Editing a minibinder against a Legionella sensory histidine kinase

The target is a sensory histidine-kinase / response regulator from Legionella.

Target sequence: MSHSQLLIVEDDFVCQHIYLSLLNEYQPVLAATAAEALDCLSRQPFHCILLDLGLPDKPGEELLPLIRSNPLNGNTPVIVISAHVDEVLGQQCLSLGANHIYTKPLLPAMLRRMVENVLVH

Starting binder sequence: HEESREENLKEYEKEIRELFKEFFEKADKLEEKLENGEDDEEVYKEWLEIWRKLVKEFKEIYKEFKRKQKQ

Structure prediction before any mutation:
């Protein structure tokens, strides 16, 4: 039986609570800052990363090249979820290695389907 | 008083659990509206209002919890 591990990079406690409640079965690890996310990425591989761009210590899109060069997570699927994604920022994230980009807030059923689709495949 | 603080924490956790239960129930109803072919823009507008209410109520519950913990 395969084991799925999710990294959630999100500093907002309402969003954290929603994600943890909804996605608990995927054994999520939570990072509230870019620094914490990089530490988590250095310690283990993940099957999927949910990335918020509005992090308190640096813009979250700056994590994308670091994830792609990470020896444990270079190929890990990244779903970007952000309150403020325009066409320019969205294309930038895709070019930097994001796999999917969505605008907050997402309906819970949609978020669950997105994560399930990534983890199944 | 540690016993009072522990009781306030349990009540806070219960209030938060009930708040998110209601939120997920409303989200499920909006998903059903989309499946039934209702206008996407109207459903999304209703979704944003539900989201805004969740954030406001969460903050009010948290503020009251903090107030009780000081006493």

Every structure and binding outcome here is predicted by computation, and none has been measured.

1. Does the W47E variant bind the target more tightly or more loosely than the starting binder? Prediction: far more loosely. Trp47, on the binder's second helix, lies against the target loop of Pro105, Leu106 and Leu107 and the adjoining Pro108, and hydrogen-bonds to the Pro105 backbone. With glutamate, the binder cannot be placed reliably on the target. A charged side chain is probably a poor cover for this nonpolar patch. The starting binder remains the parent sequence, the best design so far and the one that receives the next edit.

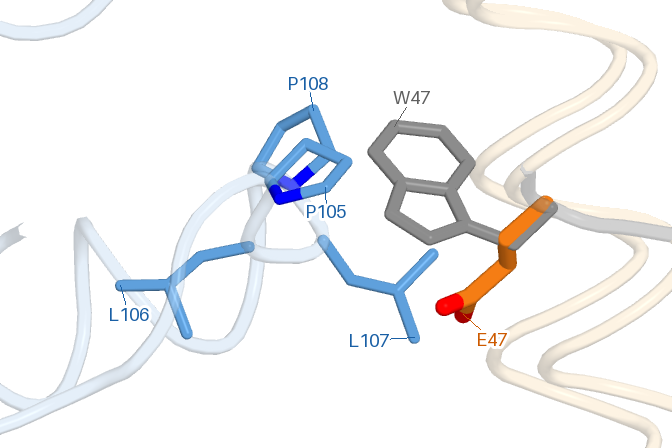
W47E laid onto the starting pose beside target Pro105 to Pro108, with the old side chain gray, the new one orange and target residues blue. Dashes in these pictures mark polar contacts in a single prediction; the description keeps to bonds found in a majority of the models.

2. Does the A27E variant gain or lose affinity for the target? Prediction: it loses a great deal. Ala27, on the binder's first helix, rests on target Pro108, whereas the glutamate variant has no dependable bound structure. A spot that suits a methyl group likely has little room for a longer, charged side chain. The edit is dropped.

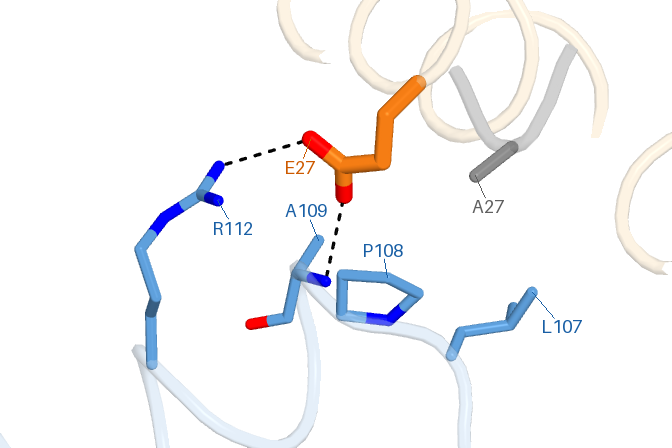
A27E with target Leu107, Pro108, Ala109 and Arg112.

3. Does E42K leave the binder's affinity intact? Prediction: yes, affinity is about the same. Neither glutamate nor lysine at this second-helix position keeps in contact with the target, which may be why reversing the charge matters little. The parent sequence keeps Glu42.

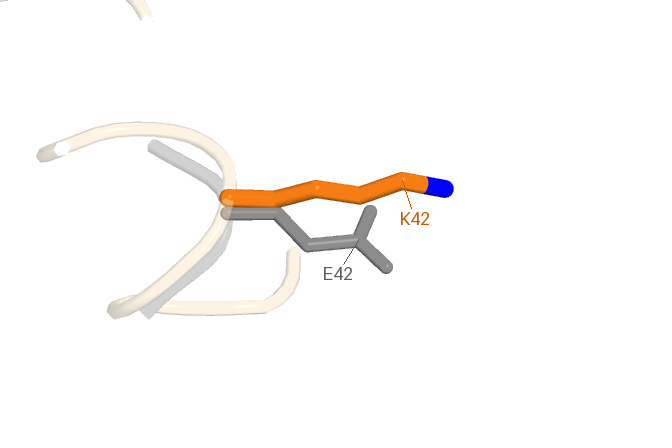
E42K, with no target residue near enough to draw.

4. Is binding tighter or looser with F24I? Prediction: looser. Phe24, on the first helix, spans target Ile18, Ser21 and Pro108. With isoleucine, the binder's placement becomes uncertain. Being hydrophobic is apparently not enough here, and the shorter, branched side chain may fail to bridge these residues as the ring does. Phe24 stays.

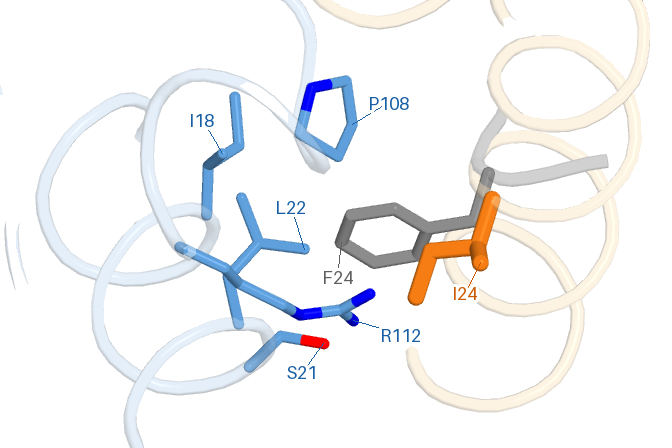
F24I with target Ile18, Ser21, Leu22 and Pro108.

5. Is affinity gained or lost with I16Y? Prediction: it is gained. Ile16, on the first helix, only grazes target His17, while tyrosine settles against it. Binder Tyr12 also gains a hydrogen bond to His17, and binder Lys59 and Tyr62 reach target Val14 and Phe13, respectively, although binder Leu54 leaves Val14. The gain may come from the ring's broader surface, from these neighboring adjustments, or from both. I16Y enters the parent sequence.

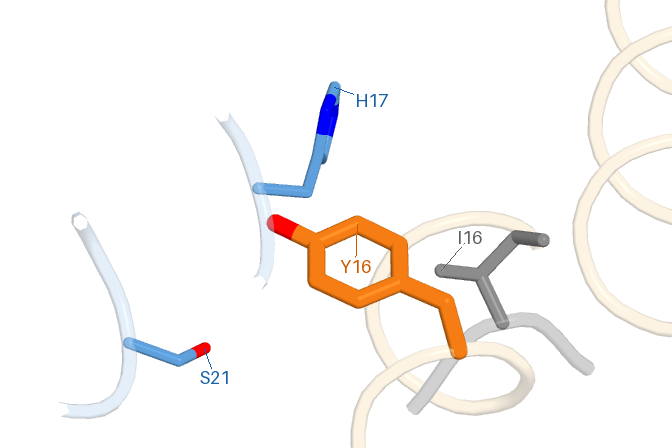
I16Y with target His17 and Ser21.

6. Does W51Y preserve the affinity of the parent sequence? Prediction: no, affinity drops. Trp51, on the second helix, touches target Cys15, Ile18 and Pro105. Tyrosine keeps the latter two but misses Cys15. The hydrogen bond from binder Tyr12 to target His17 also goes, as does the contact of binder Lys59 with target Val14. In this parent sequence, the smaller ring seems to fill the site less well. The edit is not kept.

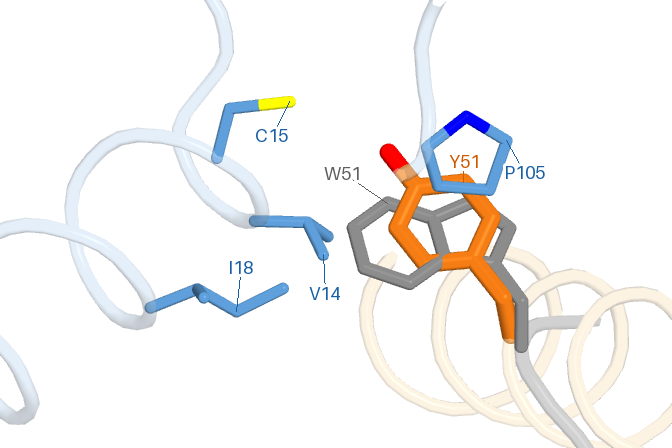
W51Y with target Val14, Cys15, Ile18 and Pro105.

7. Does the W51F variant hold the target more tightly or more loosely? Prediction: more loosely. Like tyrosine, phenylalanine retains target Ile18 and Pro105 and loses Cys15. Binder Tyr12 again loses its hydrogen bond, and binder Phe23 parts from target Pro108. Since both single rings fall short in this setting, tyrosine's hydroxyl is unlikely to explain the previous loss. The parent sequence is unchanged.

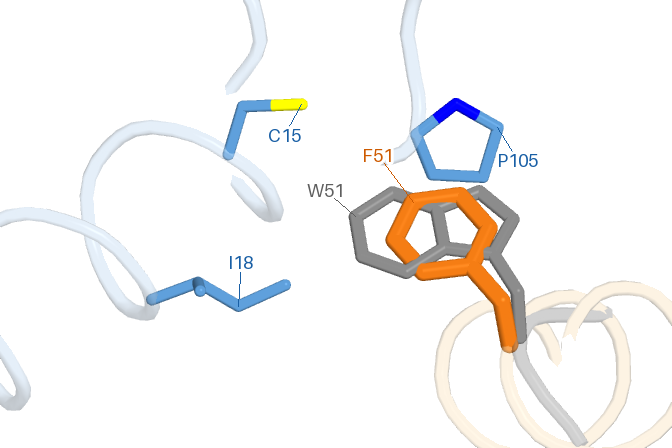
W51F with target Cys15, Ile18 and Pro105.

8. Does L54W raise or lower affinity? Prediction: it lowers it. Leu54, on the second helix, touches target Ile18, and tryptophan reaches Val14 as well. Binder Phe20 picks up target Ser21 and binder Tyr44 picks up target Leu107, while binder Tyr12 loses its hydrogen bond. These contacts do not readily explain the result, though the bulky ring may strain the surrounding packing. Leu54 stays.

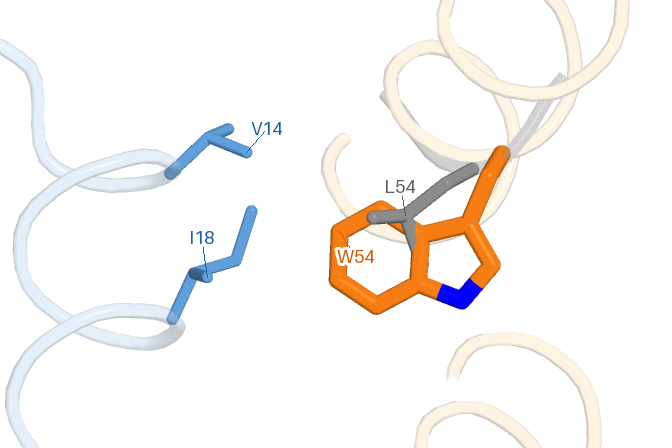
L54W with target Val14 and Ile18.

9. Does W47F leave affinity as it was? Prediction: no, affinity increases. Phenylalanine covers the same target stretch as tryptophan, Pro105 to Pro108, but cannot hydrogen-bond to the Pro105 backbone. The bond from binder Tyr12 to target His17 also disappears. Taken with W47E, this suggests that nonpolar coverage matters more here than the hydrogen bond, although no new contact accounts for the gain. W47F is carried forward.

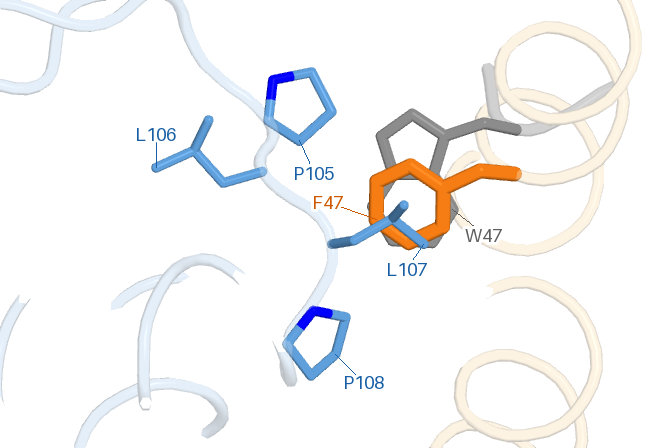
W47F with target Pro105, Leu106, Leu107 and Pro108.

10. Does F58Y tighten or loosen binding? Prediction: it tightens it. Phe58, on the second helix, meets target Phe13, Val14 and His17, and tyrosine keeps only Phe13 and Val14. Nearby, binder Tyr16 gains target Phe13, and binder Phe20 and Leu54 gain target Val14. Binder Leu54, Val55 and Tyr62 lose target Ile18, Val14 and Phe13, respectively. The new hydroxyl shows no hydrogen bond to the target, so the benefit may lie in this repacking. F58Y joins the parent sequence.

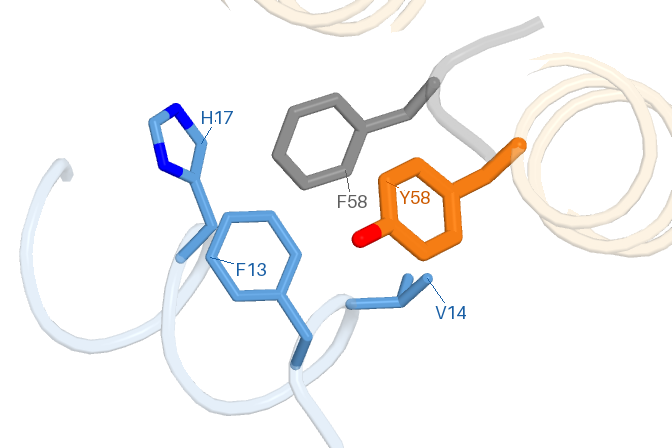
F58Y with target Phe13, Val14 and His17.

11. Does the F20Y variant gain or lose affinity? Prediction: it loses heavily. Phe20, on the first helix, nestles among target Phe13, Val14, His17 and Ile18. Tyrosine holds only His17 and Ile18. Binder Tyr16 also loses target Phe13, though binder Leu54 regains target Ile18. The hydroxyl probably fits badly in this close, largely nonpolar site, where burying a polar group without a partner would be costly. The edit is dropped.

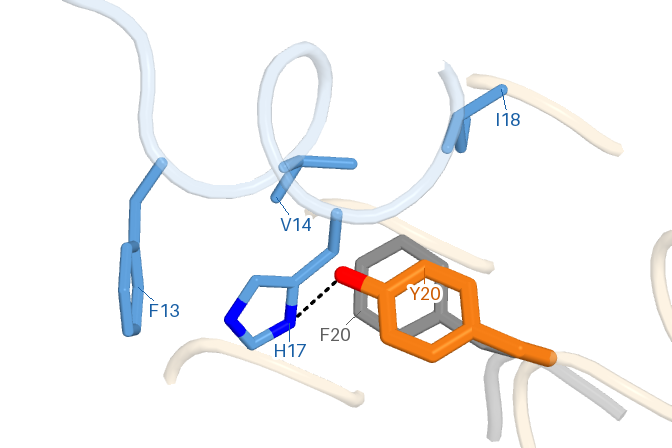
F20Y with target Phe13, Val14, His17 and Ile18.

12. Is affinity intact after L54G? Prediction: no, it falls sharply. Binder Leu54 leans on target Val14, while glycine makes no lasting contact. Glycine removes the nonpolar side chain and also tends to destabilize helices, so both effects may contribute. Alongside L54W, this points to a preference for a medium-sized side chain. Leucine is retained.

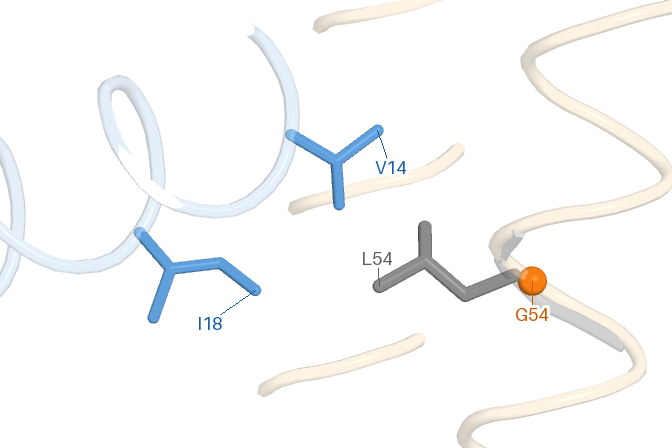
L54G with target Val14 and Ile18.

13. Does the E6R variant bind more tightly or more loosely than the parent sequence? Prediction: neither; it binds about as well. Position 6 lies early in the first helix, and neither glutamate nor arginine engages the target steadily. As with E42K, a charge reversal outside the interface appears to matter little. Glu6 stays.

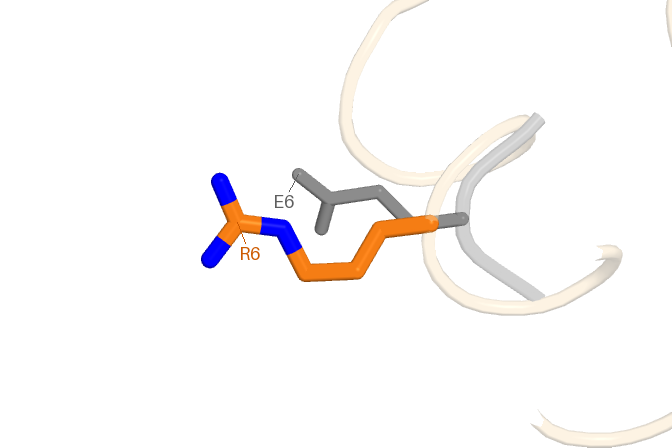
E6R, with no target residue near enough to draw.

14. Is affinity gained or lost with Y16V? Prediction: neither; it is roughly unchanged. Binder Tyr16 touches target Phe13 and His17, and valine keeps only Phe13. Despite the earlier gain from I16Y, a ring against His17 seems dispensable in this parent sequence, perhaps because the position now reaches Phe13. Tyr16 is retained.

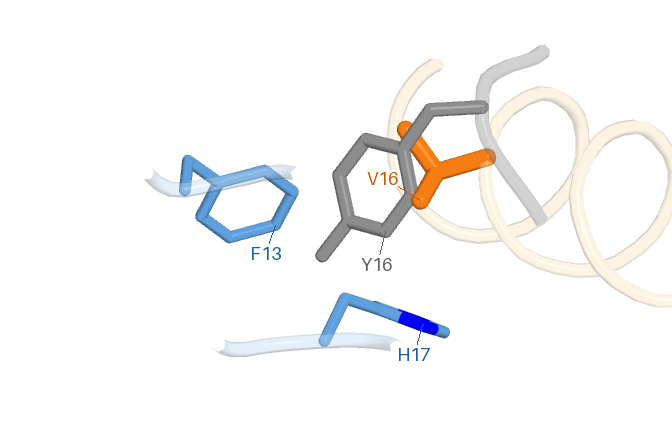
Y16V with target Phe13 and His17.

15. Does F20S leave affinity intact? Prediction: no, affinity drops. Binder Phe20 contacts target Phe13, Val14, His17 and Ile18, whereas serine merely brushes Ile18. Binder Leu54 and Tyr58 gain target Ile18 and His17, respectively, which may partly compensate. The loss is milder than with F20Y, suggesting that this site tolerates a gap better than an ill-fitting ring. Phe20 stays.

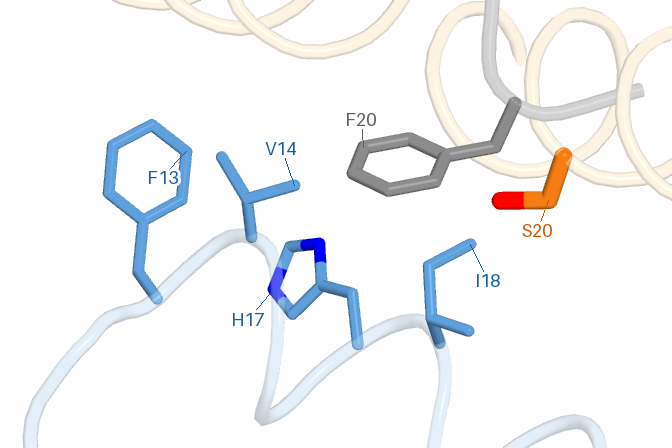
F20S with target Phe13, Val14, His17 and Ile18.

16. Does W51Y, applied to the current parent sequence, make binding tighter or looser? Prediction: tighter. As in variant 6, tyrosine keeps target Ile18 and Pro105 and gives up Cys15. This time binder Phe24 also loses target Pro108, so the contacts offer no clear reason for the gain. The parent sequence has acquired W47F and F58Y since variant 6, and either or both may let the smaller ring sit better. W51Y is kept.

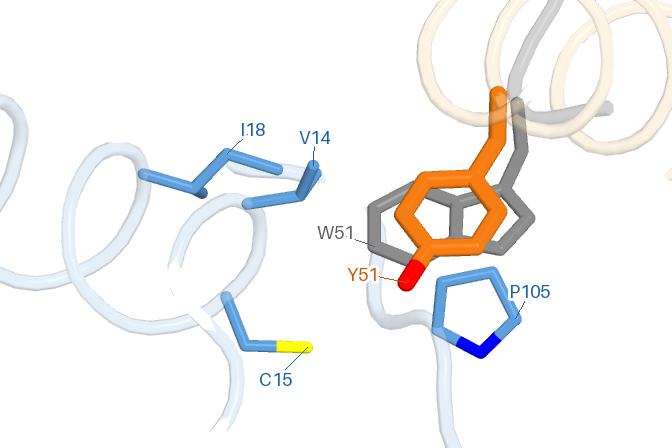
W51Y with target Val14, Cys15, Ile18 and Pro105.

The best design overall carries I16Y, W47F, W51Y and F58Y. Its interface is modelled with confidence, and it is predicted to bind far better than the starting binder.

Final binder sequence: HEESREENLKEYEKEYRELFKEFFEKADKLEEKLENGEDDEEVYKEFLEIYRKLVKEYKEIYKEFKRKQKQ

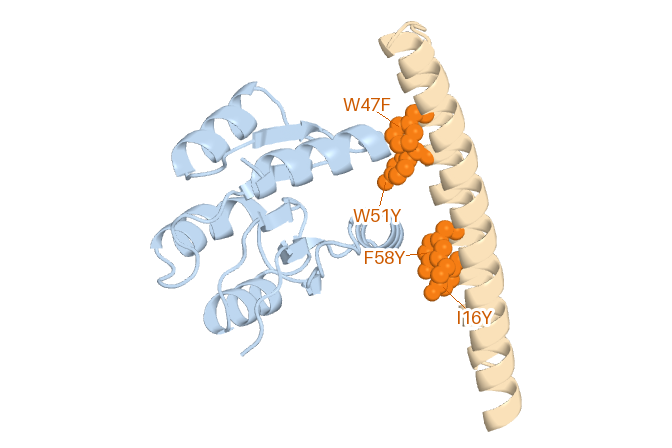
The whole final complex, with the target pale blue, the binder pale orange and the side chains changed by I16Y, W47F, W51Y and F58Y as orange spheres.

The predictions favor a binder that covers two neighboring target surfaces with aromatic and nonpolar side chains. Along the target helix from Phe13 to Leu22, they favor phenylalanine at binder positions 20 and 24, leucine at 54 and tyrosine at 58, with binder Phe23 also resting on target Ile18. At position 16, tyrosine improves on isoleucine, though valine does about as well in a later parent sequence.

Along target Pro105 to Ala109, they favor phenylalanine at binder position 47 and a small alanine at 27. Binder Leu48 adds packing, and binder Tyr44 and Glu31 hydrogen-bond to the target backbone, though no variant tests these three. Between the two surfaces, binder position 51 prefers tyrosine once Phe47 and Tyr58 are present, and tryptophan before those edits.

The predictions argue against glutamate at binder positions 27 and 47, isoleucine at 24, tyrosine or serine at 20, and either extreme of size at 54. Reversing the charge at 6 or 42, outside the interface, brings no expected benefit.